Mutations in a minibinder against a Providencia head-tail connector protein

The target was a head-tail connector protein from Providencia, or possibly one domain of it. Its binding site was a helical surface of hydrophobic and charged side chains, bordered by loops.

Target sequence: MLSLELIKQQLRLEIDYVGEDDLLMLYSAAALRLIESHTRRVLVQESEANIDPELNLVFSGDVRLAALLIIGHWYANRESVVVGASGTQLPLGFDALLQPYVRYGI

The 69-residue starting minibinder: SPFAEPTRSVLGIMDRVMKKYGDSPEIRDLFRFLYSDLRREILLYAPESEREALLRELDEFWQKHIGNN

All structures and binding outcomes described here were predicted by computation, and none came from an assay.

The starting binder used two helices. On the first, I13, V17 and Y21 covered a patch formed by target L23, M25 and L26, while R16 paired with target D22. On the second, E26 and L30 met target Y27 and W74, F33 and L34 lay along the target helix, and D37 and E41 paired with target R33. Each variant was compared with the parent sequence, meaning the best design up to that point.

The binder bearing L30K was predicted to stick to the target far worse than the parent sequence. Leucine had rested against target Y27, A30 and W74, whereas the lysine variant could not be placed reliably. Burying a charge among those side chains was probably too costly.

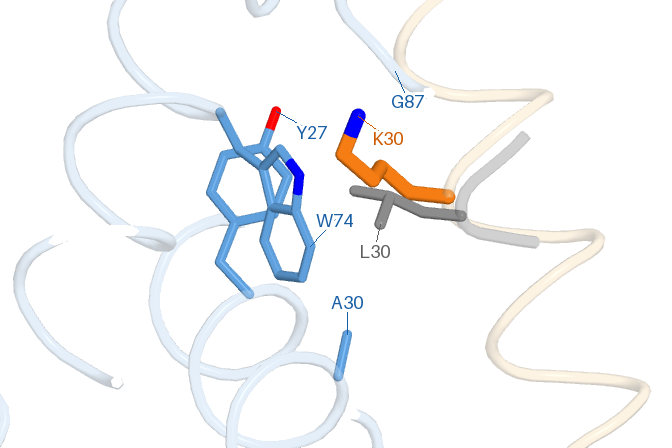
L30K with the old side chain in gray, the new one in orange, and target Y27, A30, W74 and G87 in blue. Each close-up shows one of several predicted models, with close polar atoms joined by dashes; the description keeps to bonds found in a majority of the models.

Predicted affinity after L30H was greatly reduced, again with no dependable model of the complex. Histidine's rigid, polar ring was likely a poor substitute for leucine against target Y27 and W74.

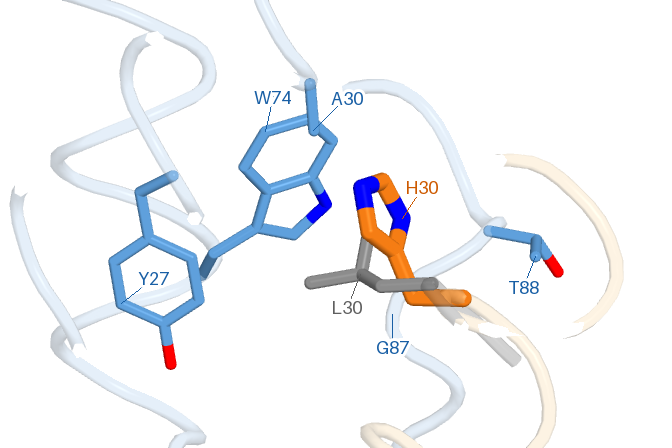
L30H laid onto the earlier design's pose, near target Y27, A30 and W74.

Variant L30F showed a loss in computed affinity, and its placement was uncertain. Phenylalanine kept the position hydrophobic, which may explain the milder penalty, but its ring was perhaps too bulky for the space leucine had filled.

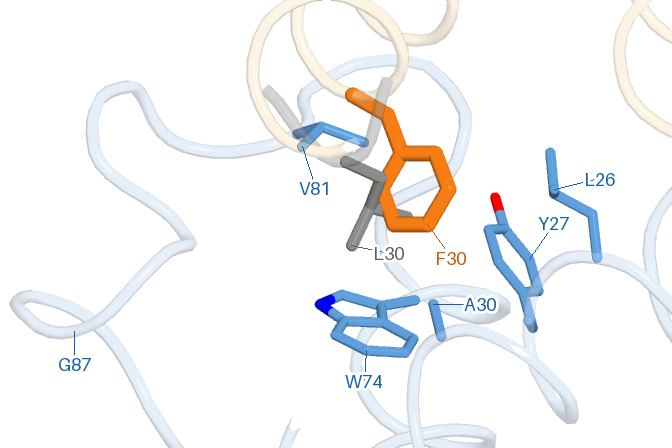
L30F among target L26, Y27, A30 and W74.

With V17K, the binder was expected to hold the target far less well. Valine had touched target D22, L23 and L26, and no reliable arrangement emerged for lysine. Lysine can pair with aspartate, but any such attraction apparently failed to repay the loss of a compact hydrophobic group beside two leucines.

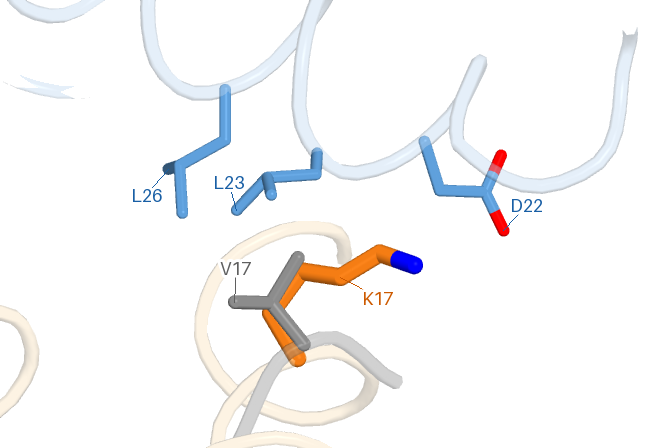
V17K beside target D22, L23 and L26.

Modelled affinity fell sharply after V17M, leaving no trustworthy contacts to inspect. Because methionine is nonpolar, the result suggested that valine's fit against target L23 and L26 depended on its size and shape as well.

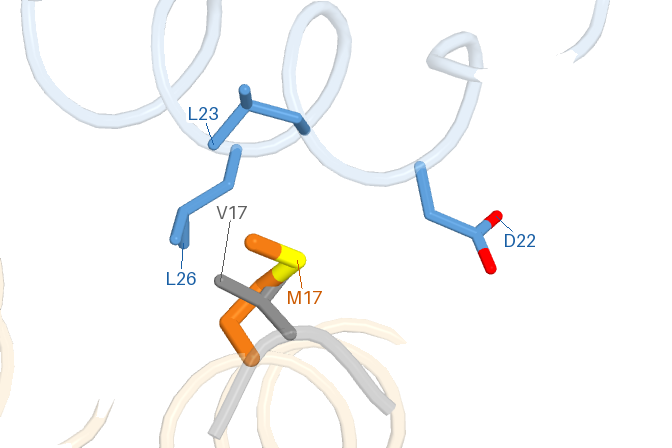
V17M beside target D22, L23 and L26.

Variant L34V brought a predicted loss in affinity. Binder L34 had reached target L26 and A30, while the valine variant had no well-defined position on the target. Valine is shorter and less suited to a helix, and either property could have contributed.

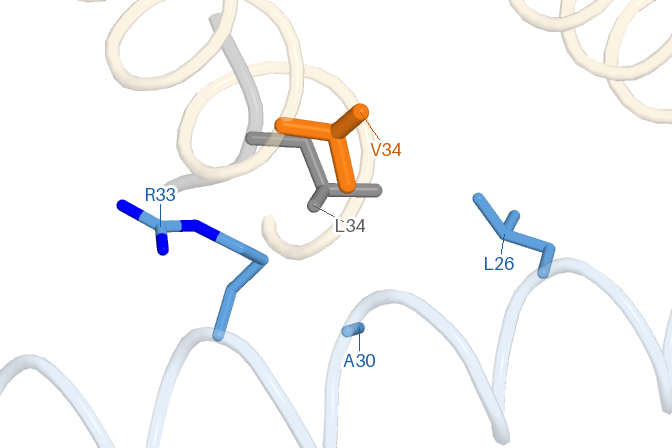
L34V near target L26, A30 and R33.

The binder carrying F33I was predicted to bind more weakly than the parent sequence. The phenylalanine ring had lain against target R33 and L34. Isoleucine probably could not cover the same surface, although the complex was too uncertain to confirm this.

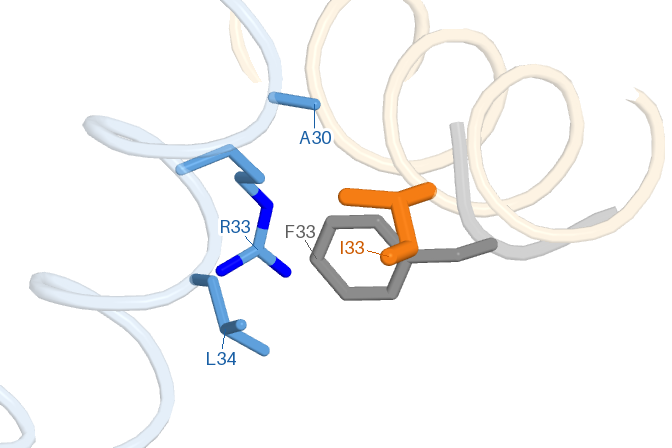
F33I facing target A30, R33 and L34.

Computed affinity after V17L was reduced, and valine's contacts with target D22, L23 and L26 gave way to an unreliable model. Leucine adds only one carbon and moves the branch point. Together with the lysine and methionine results, this implied little room for a longer side chain.

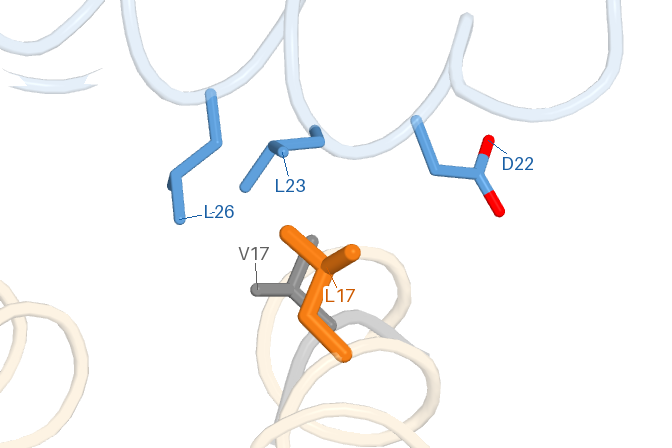
V17L beside target D22, L23 and L26.

Variant L30Y showed a large loss in predicted affinity and could not be positioned with confidence. Tyrosine differs from phenylalanine only by a hydroxyl, so it plausibly added a buried polar group to the problem of fitting a ring beside target Y27, A30 and W74.

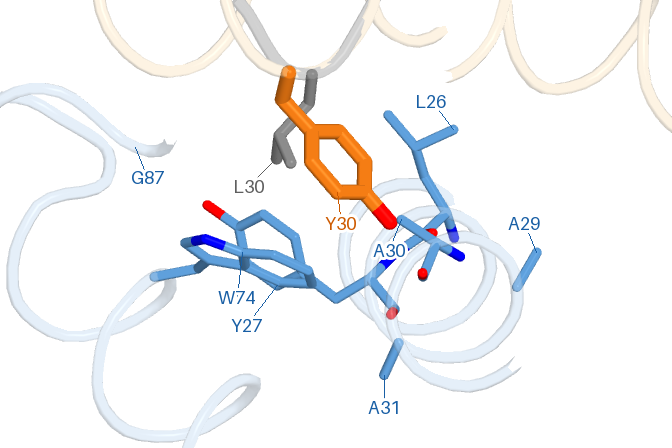
L30Y laid onto the earlier design's pose, near target L26, Y27, A30 and W74.

The binder bearing E41M was predicted to stick about as well as the parent sequence. Glutamate had formed a salt bridge with target R33, and methionine made no consistent contact. That bridge seemed to be worth little, as is common for charge pairs exposed to water.

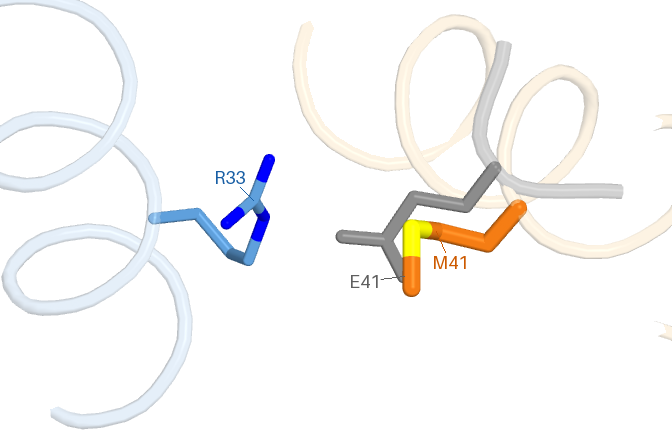
E41M near target R33.

Expected affinity after L38D was essentially unchanged. Leucine had only grazed target R33, and aspartate formed a salt bridge with it, while binder D29 lost its contact with target T88. The added charge pair gave no net benefit, and the starting design remained the parent sequence.

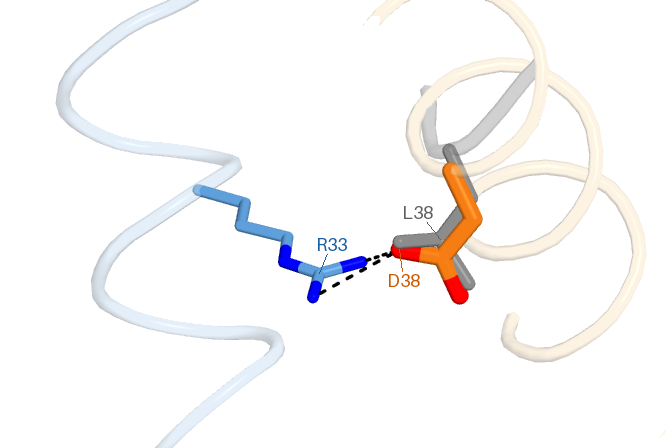
L38D near target R33.

Variant L30I gave a gain in predicted affinity. Isoleucine kept leucine's contacts with target Y27 and W74 but exchanged target A30 for L26. It has the same size and hydrophobic character as leucine and branches closer to the backbone, so it probably fitted better in a space that had disfavored rings and charge. L30I was carried forward.

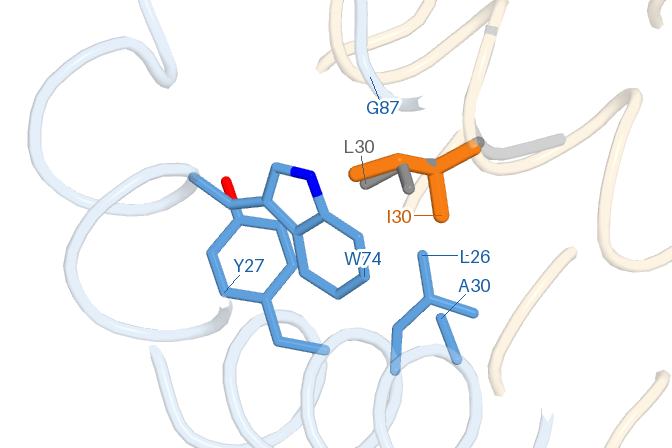
L30I among target L26, Y27, A30 and W74.

With I27W added, the binder was predicted to attach less well than the new parent sequence. Isoleucine had leaned on target Y27, whereas tryptophan merely brushed target L26. Binder F31 gained contact with target L26, but binder S24 lost its hydrogen bond to the target R78 backbone, and binder E26 lost its hold on target Y27 and W74. The large ring appeared to disturb its neighbors.

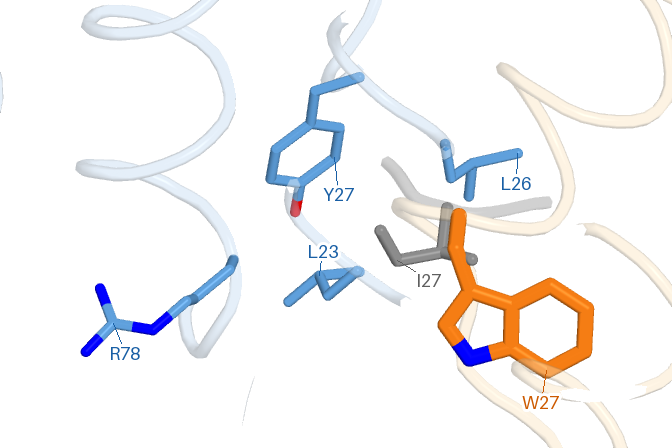
I27W near target L23, L26, Y27 and R78.

Modelled affinity dropped after E26D. Glutamate had hydrogen-bonded to target Y27 and nestled against target W74 and N77, while aspartate retained only a faint contact with N77. Farther away, binder R40 no longer sat close to target R33, and binder E41 stopped packing against it. Since the charge was the same, the shorter reach was the likely cause.

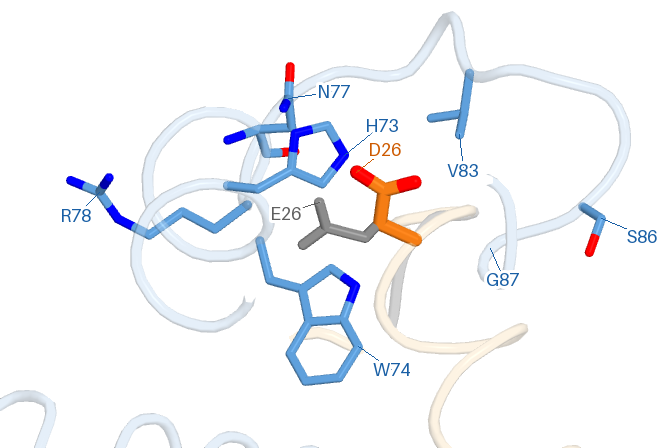
E26D near target W74, N77, R78 and V83.

Variant P25T showed no appreciable change in computed affinity. Proline had touched target V81, and threonine instead made hydrogen bonds with the backbone of target S80 and V82. Binder Y21 also gained contacts with target E20 and E79, and binder D29 bonded to the target T88 backbone. These additions did not explain the flat result, though new hydrogen bonds often just replace bonds to water. The mutation was not kept.

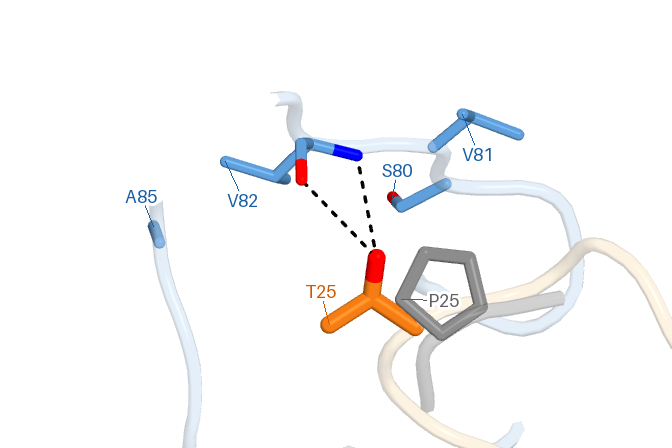
P25T beside target S80, V81, V82 and A85.

The binder bearing D37A was predicted to stick far better than the parent sequence. Aspartate had both packed against target R33 and formed a salt bridge with it, and alanine kept only the packing. Binder L34 gained contact with target A29, and binder R40 was no longer near the like charge of target R33, although binder E41 now approached that of target E36. Alanine favors a helix and is easier to bury than aspartate, which may have outweighed the lost bridge. D37A joined L30I in the parent sequence.

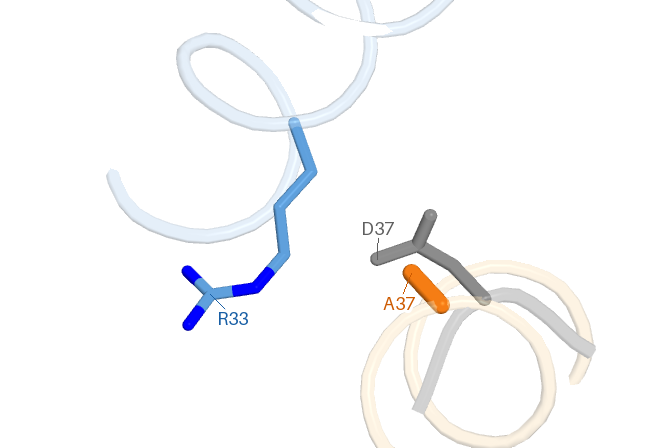
D37A facing target R33.

Predicted affinity improved after E26Q. Glutamate had bonded to target Y27 and touched target W74. Glutamine kept that hydrogen bond, lay against target Y27 and R78, and bonded to the backbone of target W74, N77 and V83. Elsewhere, binder F33 gained contact with target A85, while binder V17 and I27 lost theirs with target L23 and Y27, respectively. Glutamine has glutamate's reach but can also donate hydrogen bonds to backbone carbonyls, a likely reason for the gain. The mutation was kept.

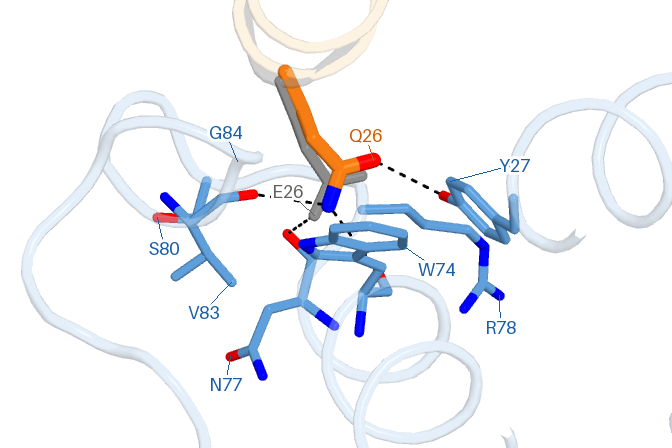
E26Q among target Y27, W74, N77, R78 and V83.

The best design overall combined E26Q, L30I and D37A, and its predicted binding was far better than that of the starting design.

Final sequence: SPFAEPTRSVLGIMDRVMKKYGDSPQIRDIFRFLYSALRREILLYAPESEREALLRELDEFWQKHIGNN

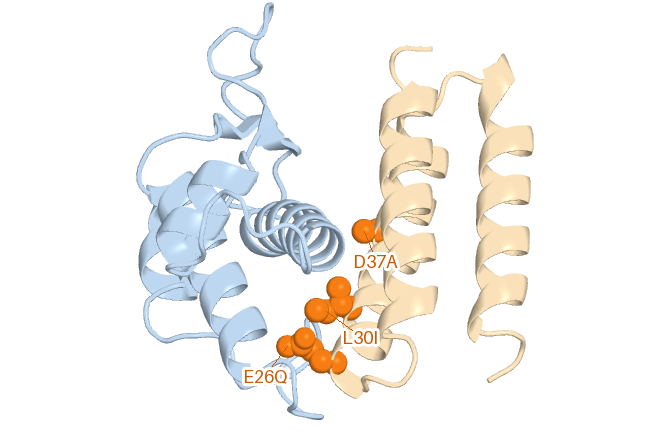
The final complex, with the target in pale blue, the binder in pale orange, and the side chains changed by E26Q, L30I and D37A as orange spheres.

Against this target, the predictions favored a closely fitted hydrophobic center. They preferred a compact valine at binder position 17 beside target L26, isoleucine at 30 against target L26, Y27 and W74, phenylalanine at 33 over target R33 and L34, and leucine at 34 reaching target L26 and A30. At the edges, they favored glutamine at binder position 26, long enough to bond with target Y27 and the nearby backbone, and a small, neutral alanine at 37 against target R33.

The substitutions to avoid in the binder were longer side chains at 17, charged or aromatic ones at 30, smaller branched ones at 33 and 34, tryptophan at 27 and aspartate at 26. Salt bridges to target R33 offered no evident advantage in predicted binding, which appeared to depend more on side-chain shape and reach.